Edits to a nanobody against a DUF2493 domain-containing protein

Target, a DUF2493 domain-containing protein: MKLIVAGGRDFVNTQVMITVLMDLVEKGKIDPNPELVCGMARGADMLAYSLWANNKMPIHNFPANWDKYGKSAGYRRNQEMGEFADAAVCFWDGKSKGTKHMIDIMNRLNKPVYVVRY

Starting nanobody, numbered sequentially along the chain: QLQLVESGGGLVQAGGSLRLSCTASGFTSAMGWFRQGPGKEREFVASILTRSGRTYYADSVKGRFTISRDNAKNTLYLQMNSLKSEDTAVYYCAALHPDPDDPNIITIYWGKGTRVTVSS

Predicted starting complex, target first:
Amino acid sequence: MKLIVAGGRDFVNTQVMITVLMDLVEKGKIDPNPELVCGMARGADMLAYSLWANNKMPIHNFPANWDKYGKSAGYRRNQEMGEFADAAVCFWDGKSKGTKHMIDIMNRLNKPVYVVRY
Amino acid sequence: QLQLVESGGGLVQAGGSLRLSCTASGFTSAMGWFRQGPGKEREFVASILTRSGRTYYADSVKGRFTISRDNAKNTLYLQMNSLKSEDTAVYYCAALHPDPDDPNIITIYWGKGTRVTVSS
Repeated sequence: MKLIVAGGRDFVNTQVMITVLMDLVEKGKIDPNPELVCGMARGADMLAYSLWANNKMPIHNFPANWDKYGKSAGYRRNQEMGEFADAAVCFWDGKSKGTKHMIDIMNRLNKPVYVVRY
Repeated sequence: QLQLVESGGGLVQAGGSLRLSCTASGFTSAMGWFRQGPGKEREFVASILTRSGRTYYADSVKGRFTISRDNAKNTLYLQMNSLKSEDTAVYYCAALHPDPDDPNIITIYWGKGTRVTVSS
């Protein structure tokens, strides 16, 4: 399973992320050994990156090309991630437009998205 | 609306023990404890998964604190041993539960907190 783990740039709680991910695994909502689909943003994205890297699990990086696309780079990267991944877990403060965009892409593609309001 | 009610806080001398309780008004698949000390940000203490009983701890409390759950009573516990002055904080119960307006959103619910004061 290719899993997006994304969220707010201010999300820094590794143990909350671990608890949520393991709860979803135990509910049978996500695979126990997913491959990370990472947007490389600060906060939730890089927290997940560190978690996957420390456990030597596969990571697929999707950096935004700010030099080529400017302000739209993050949205283009999110679309590419959504098309590549099977599901998403999004840590959302209820305000972040980038995280909302990722959620909306997954819903539009009819792919599972698990939103954690923090 | 899920409700969480903490109890068991109080004044205790350093080296002592205290047991916190938190009763949930409905089923939760994951629960935990956070704390906020004077002038500090709220920090993770411990969490437990209801189905497996799997637990996670902050490094600062490993070996001294034990999180547990009585599933029949919907009650979360935190056994705090070998207490130190730096454990002085308001302790908050937390739980994962579906949002009442959108069941596809998982919301973190918080209790009101219970105060623990560790004196030397």

All structures and binding outcomes here were estimated by computation, and none was measured.

The first variant put tyrosine in place of Ala30, leucine in place of Arg54 and aspartate in place of Tyr56 in the nanobody. On the target, Ala30 had grazed Thr19 and Asp23, Arg54 had grazed Met22 and Glu26, and Tyr56 had rested against Ile18. Assessed against the target, the variant showed a large loss in predicted affinity. It could not be placed reliably, so contacts offered no explanation. The starting sequence remained the working design.

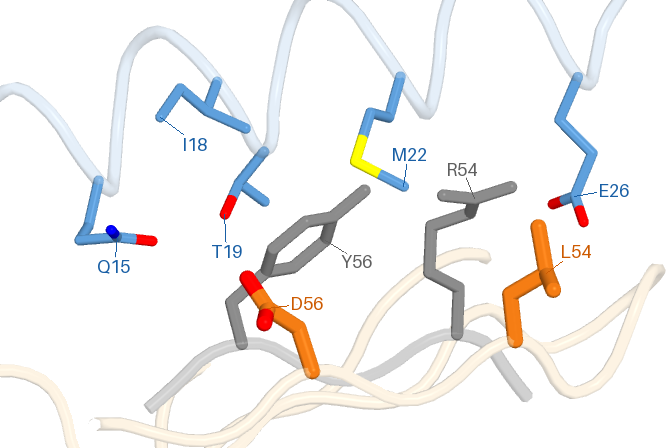
Aspartate in place of Tyr56 and leucine in place of Arg54, with old side chains gray, new ones orange, and target Ile18, Thr19, Met22 and Glu26 blue. Throughout, dashed lines are the polar contacts of just the one model drawn; the text goes by what most predictions agree on, which may be fewer bonds.

Next came glycine in place of Ser29, isoleucine in place of Arg51 and threonine in place of Ile105. Ser29 had hydrogen-bonded to target Asp23 and Lys27, Arg51 had brushed target Glu26, and Ile105 had lain against target Val115 and Arg117. These edits seemed to leave predicted affinity higher, and all three entered the working design. Ile51 settled against target Glu26, Thr105 kept the Val115 contact, and Gly29 gave up the serine's bonds. New hydrogen bonds ran from the backbones of binder Thr28 to target Lys27, Ala30 to target Asp23, and Ile51 and Ser52 to target Glu26. The loops may have fitted the target helix more closely, though no single edit could be credited.

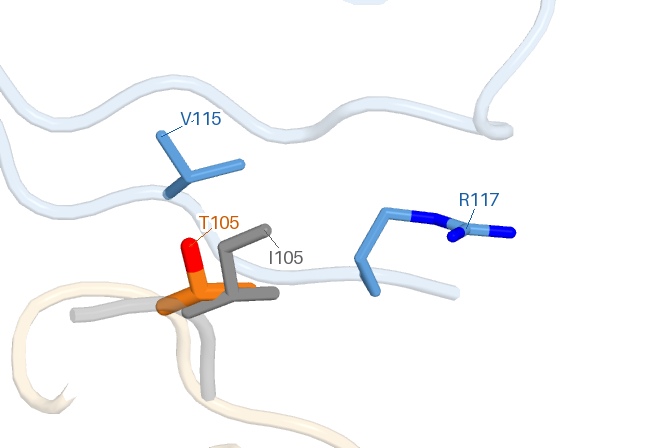
Threonine in place of Ile105, beside target Val115 and Arg117.

Arginine in place of Ile51 was paired with valine in place of Ile108. Ile51 had held target Glu26 through packing and a backbone hydrogen bond, while Ile108 had leaned on target Tyr118. The predicted binding verdict was strongly unfavorable. Arg51 kept the backbone bond, added one to the backbone of Glu26 and reached target Lys27, while Val108 paired backbones with target Arg117. These contacts did not readily explain so large a loss.

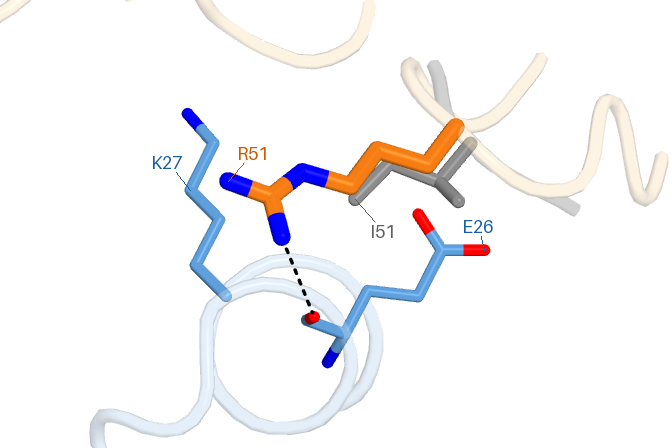
Arginine in place of Ile51, beside target Glu26 and Lys27.

Arginine in place of Ile51 and valine in place of Ile108 were then joined by isoleucine in place of Thr105. The old residues had contacted target Glu26, Tyr118 and Val115, respectively. Modelled against the target, this variant gave a large loss in affinity. Arg51 still engaged Glu26, but Ile105 and Val108 only skimmed the target's C-terminal strand, suggesting a looser hold there.

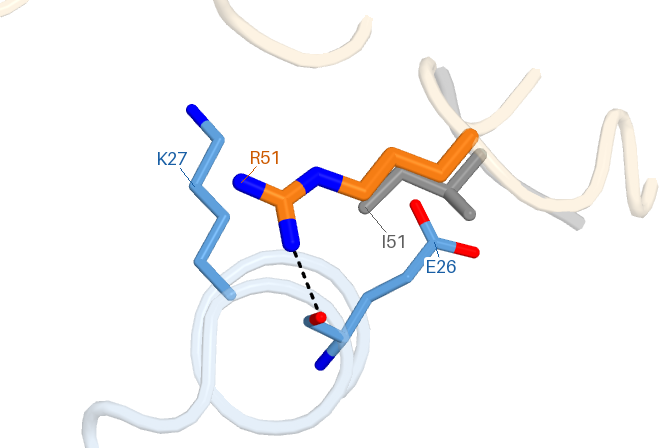
Target Glu26 and Lys27, with arginine in place of the binder's Ile51.

Another variant carried serine in place of Gly29 and isoleucine in place of Thr105. Gly29 had scarcely reached target Asp23 and Lys27, and Thr105 had sat against target Val115. It appeared that the pair left computed affinity much lower. Ser29 bonded to Asp23 and Lys27, and Ile105 contacted target Val115 and Arg117, but binder Thr28, Ala30 and Ile51 lost their backbone bonds to the helix. In this combination, the side-chain gains may not have repaid the backbone losses.

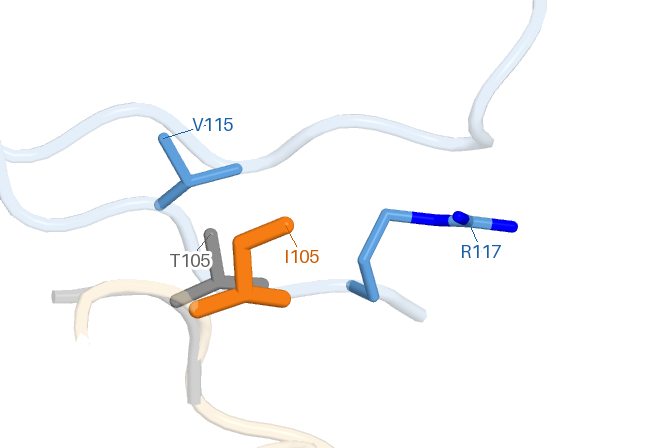
Isoleucine in place of Thr105, beside target Val115 and Arg117.

Serine in place of Gly29 was next combined with arginine in place of Ile51, altering a faint contact with target Asp23 and Lys27 and a close one with target Glu26. For this pair, the predicted verdict on binding was unfavorable. Ser29 bonded to Asp23 and Lys27, and Arg51 bonded to the backbone of Glu26 without packing against it. Binder Thr28 and Ala30 lost their backbone bonds, and Ala30 its packing, so both loops may have shifted.

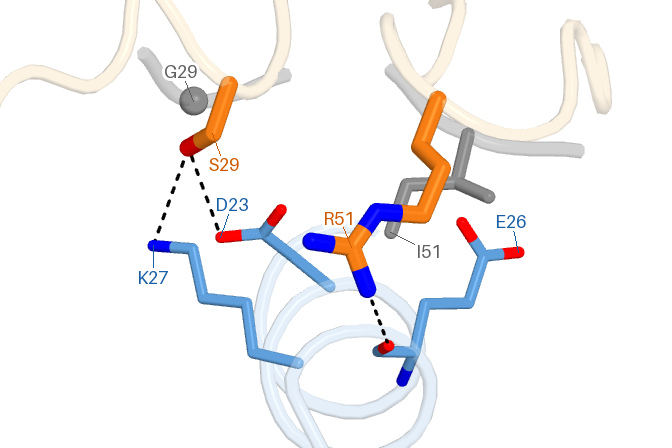
Arginine in place of Ile51 and serine in place of Gly29, near target Asp23, Glu26 and Lys27.

The same two edits were tried with valine in place of Thr50, which had lightly touched target Asp23 and Glu26. Against the target, the variant registered a loss in predicted affinity. Val50 made no lasting contact, Ser29 and Arg51 bonded as in the preceding variant, and binder Thr28, Ala30 and Ser52 lost backbone bonds. The similar outcome suggested that valine made little difference here.

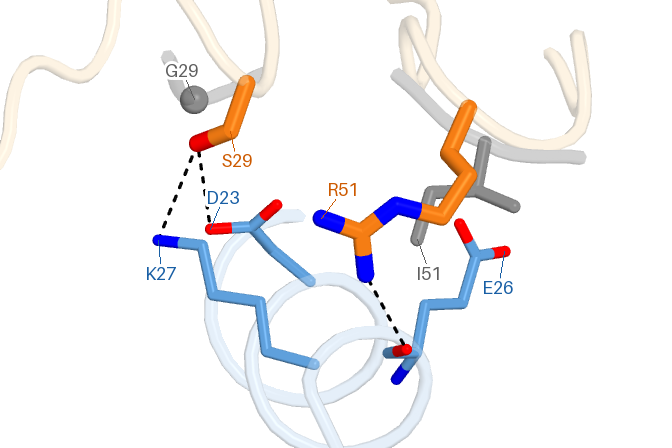
Target Asp23, Glu26 and Lys27, with arginine in place of Ile51 and serine in place of Gly29 in the binder.

Glycine in place of Ser47 came with tryptophan in place of Tyr56. Ser47 had touched and hydrogen-bonded to target Thr19, and Tyr56 had rested on target Ile18. The edits seemed to leave predicted affinity about where it was, and neither was kept. Gly47 lost contact, while Trp56 lay across target Thr19 and Met22. Binder Arg54, Leu96 and Ile108 gained packing, although Leu49 left target Asp23. The larger ring may have compensated for the missing hydroxyl bond.

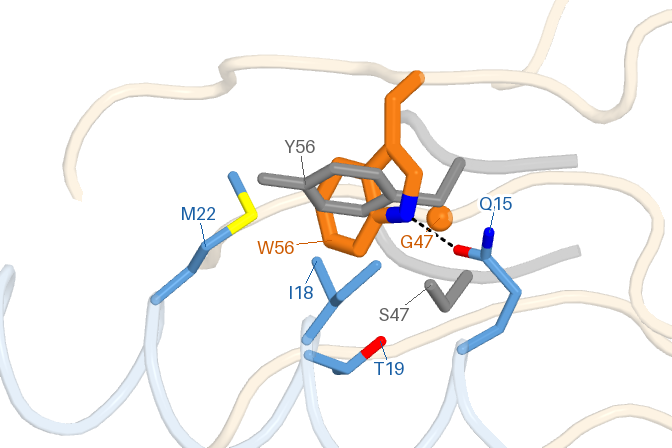
Tryptophan in place of Tyr56 and glycine in place of Ser47, near target Gln15, Ile18, Thr19 and Met22.

The next variant had arginine in place of Ile51, aspartate in place of His97 and glutamate in place of Pro100. Only Ile51, at target Glu26, had made a persistent contact. The computed binding verdict was unfavorable. Arg51 still bonded to and lay against Glu26, and neither new acid engaged the target. Binder Phe44 and Ile106 gained packing, while Thr28 lost its bond to target Lys27. That loss may have mattered, but indirect effects of the acids could not be excluded.

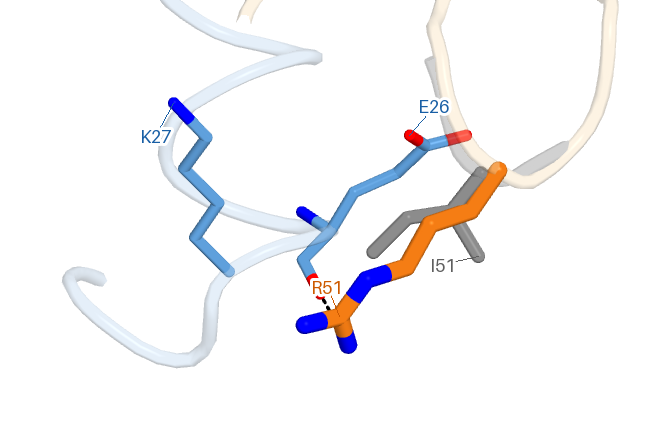
Arginine in place of Ile51, shown with target Glu26 and Lys27.

Glutamate in place of Ala30 was paired with leucine in place of Ile106. Ala30 had nestled against target Asp23 and bonded to it through the backbone, while Ile106 had touched target Leu24 and paired backbones with target Val115 and Arg117. Evaluated against the target, the variant showed a large drop in expected affinity. No dependable bound structure emerged. Repulsion between Glu30 and target Asp23 was plausible, as was crowding, since the variant with tyrosine there had fared similarly. Neither variant isolated position 30.

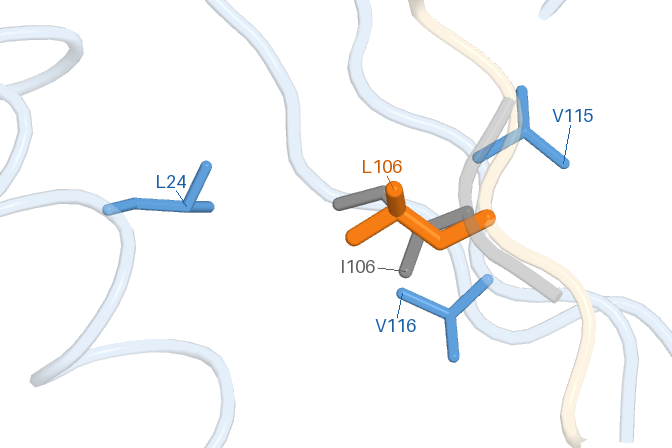
Leucine in place of Ile106, beside target Leu24, Val115 and Val116.

Valine in place of Thr50 was then combined with histidine in place of Leu96. Thr50 had grazed target Asp23 and Glu26, and Leu96 had pressed against target Val20. Predicted affinity appeared to end up much lower. Val50 stayed marginal, His96 hardly reached Val20, and binder Ala30 lost its bond to Asp23. The more polar histidine was probably a poorer partner for the target's nonpolar valine.

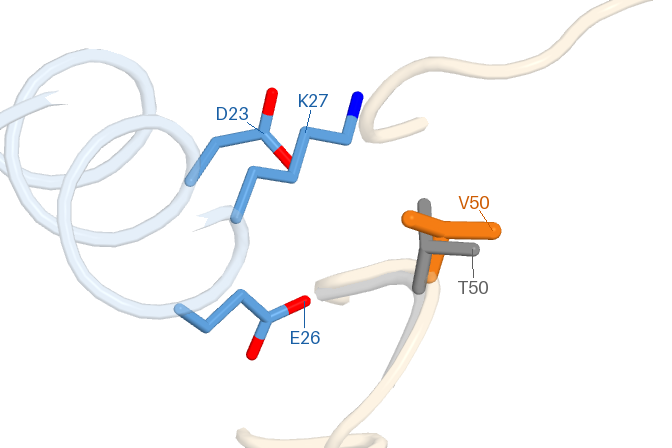
Valine in place of Thr50, near target Asp23, Glu26 and Lys27.

Arginine in place of Leu49, leucine in place of Arg54 and phenylalanine in place of Leu96 followed. Leu49 had spanned target Met22, Asp23 and Glu26, Arg54 had brushed Met22, and Leu96 had met target Val20. Taken together, their predicted binding verdict was strongly unfavorable. Arg49 kept Met22 and Glu26 but lost Asp23, Leu54 had no stable contact, and Phe96 spread over target Val16, Thr19 and Val20. Binder Thr28, Ala30 and Ser47 lost hydrogen bonds, so the added bulk may have displaced the helix from its seat.

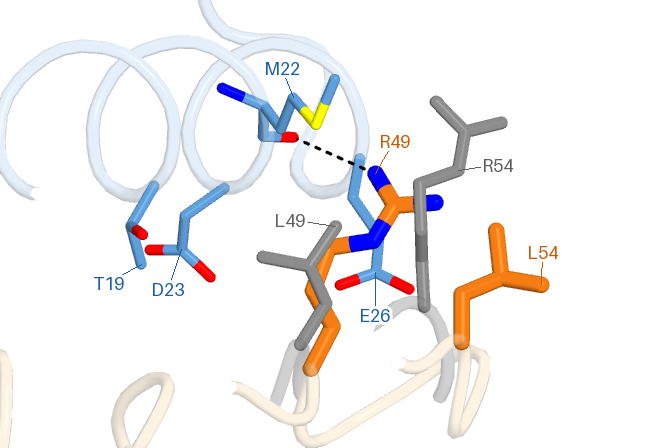
Arginine in place of Leu49 and leucine in place of Arg54, near target Thr19, Met22, Asp23 and Glu26.

Histidine in place of Thr50 came with alanine in place of Ile106. Thr50 had skimmed target Asp23 and Glu26, and Ile106 had contacted target Leu24 while bonding to the target strand. Modelled against the target, the variant gave essentially no change in affinity and was not carried forward. His50 made a backbone bond to Glu26, and Ala106 lost Leu24 but kept both backbone bonds to target Val115 and Arg117. Binder Tyr56 and Thr107 gained packing as Leu96 left target Val20. The backbone at 106 may matter more than its side chain, though the gains could have masked a cost.

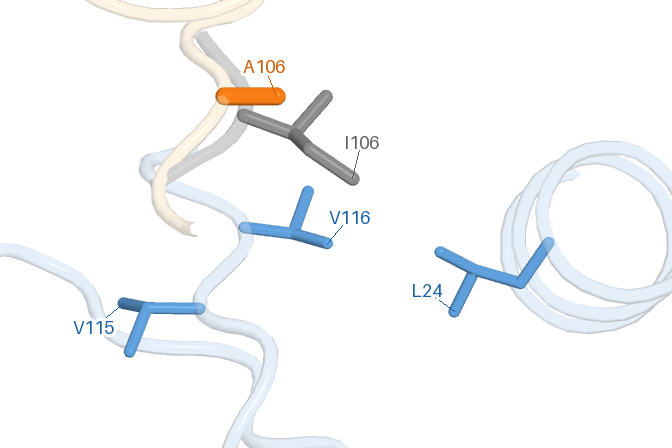
Alanine in place of Ile106, beside target Leu24, Val115 and Val116.

Serine in place of Gly29 and arginine in place of Ile51 returned with serine in place of Pro100. Gly29 had lain near target Asp23 and Lys27, Ile51 had held target Glu26, and Pro100 had lacked a regular partner. The set seemed to leave predicted affinity lower. Ser29 bonded to Asp23, Arg51 only grazed Glu26, and Ser100 stayed unengaged. Binder Thr28 and Ala30 again lost their backbone bonds. The outcome resembled that without Ser100, pointing to the other two edits.

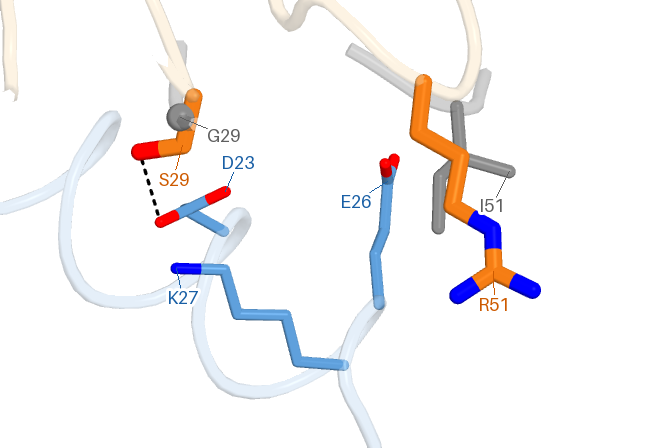
Serine in place of Gly29 and arginine in place of Ile51, beside target Asp23, Glu26 and Lys27.

Another variant put serine in place of Thr50, aspartate in place of His97 and tyrosine in place of Asp101. Thr50 had faintly touched target Asp23 and Glu26, and the others had made no consistent contact. The computed verdict on binding was unfavorable. Ser50 gained a backbone bond to Glu26, Asp97 and Tyr101 found no partner, and binder Thr105 came away from target Val115. Edits outside the interface may have reshaped the long loop that meets the target strand.

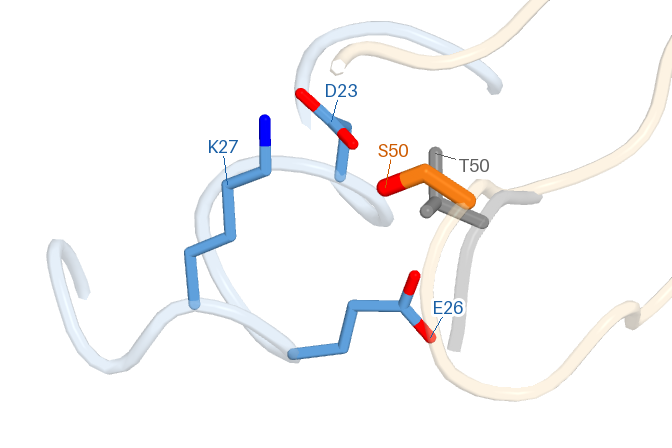
Serine in place of Thr50, near target Asp23, Glu26 and Lys27.

Serine in place of Gly29 was then paired with valine in place of Ile108. Gly29 had brushed target Asp23 and Lys27, and Ile108 had leaned on target Tyr118. Assessed against the target, the variant showed a gain in predicted affinity and became the working design. Ser29 bonded to Asp23, and Val108 paired backbones with target Arg117. Binder Phe34 gained contact with target Asn13 and Gln15, and Leu96 with target Thr19, although binder Thr28 and Ala30 lost their backbone bonds. A small reseating may have outweighed those losses. Both edits had appeared in poorer variants, always alongside Arg51 or Ile105, so their value seemed to depend on context.

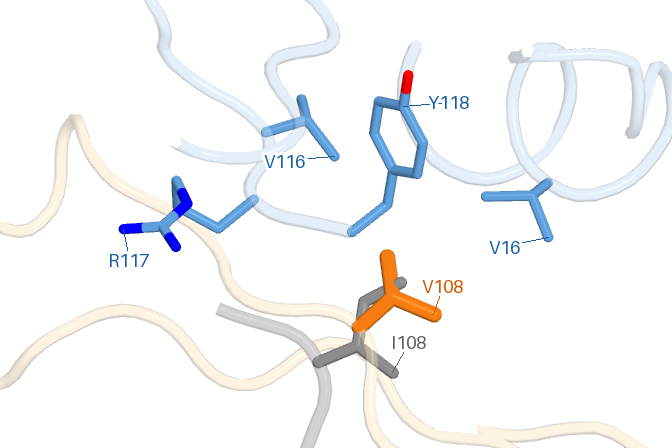
Valine in place of Ile108, beside target Val16, Val116, Arg117 and Tyr118.

Onto that design went glycine in place of Ser29, leucine in place of Thr107 and leucine in place of Val108. Ser29 had bonded to target Asp23, Thr107 had rested against target Arg117, and Val108 had bonded to that arginine's backbone. These edits appeared to leave predicted affinity lower and were dropped. Gly29 lost contact, both leucines preserved the Arg117 interactions, and Leu108 also reached target Val16 and Tyr118. Binder Thr50 gained a bond to Asp23 and Ile51 re-engaged target Glu26, but Leu49 slipped off Asp23. The losses at Asp23 may have counted for more than the gains, though the contacts did not settle this.

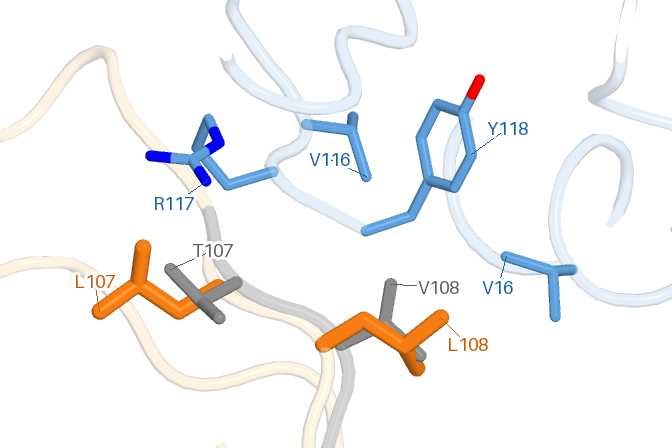
Leucine in place of both Val108 and Thr107, near target Val16, Val116, Arg117 and Tyr118.

The best design overall carried isoleucine in place of Arg51, threonine in place of Ile105 and valine in place of Ile108, with position 29 back at its original serine. It was predicted to bind far better than the starting nanobody, and its interface was modelled with confidence.

Final sequence: QLQLVESGGGLVQAGGSLRLSCTASGFTSAMGWFRQGPGKEREFVASILTISGRTYYADSVKGRFTISRDNAKNTLYLQMNSLKSEDTAVYYCAALHPDPDDPNTITVYWGKGTRVTVSS

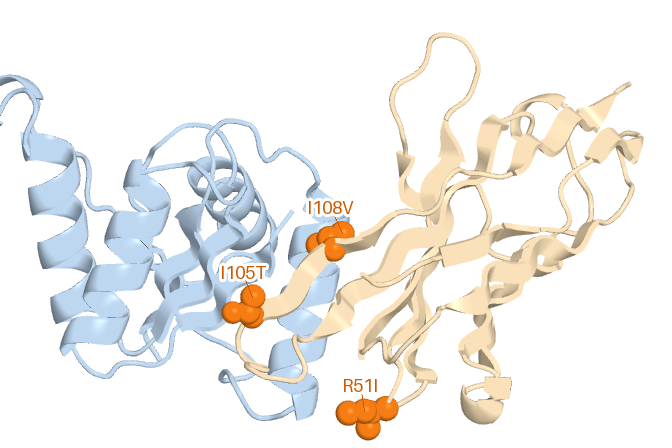
The whole final complex, with the target pale blue, the binder pale orange and the side chains that differ from the start as orange spheres.

The predictions favored a binder that held both the target's helix and its C-terminal strand. Along the strand, binder Asn104, Ile106 and Val108 made backbone bonds to target Val115 and Arg117, while Asn104 lay against target Tyr114 and Thr107 against Arg117. Modest side chains suited this stretch: threonine at 105 and, alongside Ser29 and Ile51, valine at 108. Alanine was tolerated at 106 in a variant that kept the backbone pairing.

Along the helix, the predictions favored nonpolar packing edged by small hydrogen-bond donors. Binder Phe34 and Phe44 met target Gln15, Leu49 covered target Met22, Asp23 and Glu26, and Leu96 covered target Thr19, Val20 and Asp23. Binder Ser29 and Ser52 bonded to the target's acidic Asp23 and Glu26.

The most consistent thing to avoid was arginine at binder position 51. Despite the nearby target glutamate, every variant that restored it in place of isoleucine lost predicted affinity. Large residues at 30, arginine at 49, histidine or phenylalanine at 96, aspartate at 97 and a return to isoleucine at 105 also appeared only in poorer variants, though always with other edits. Added contacts alone did not reliably improve predicted binding.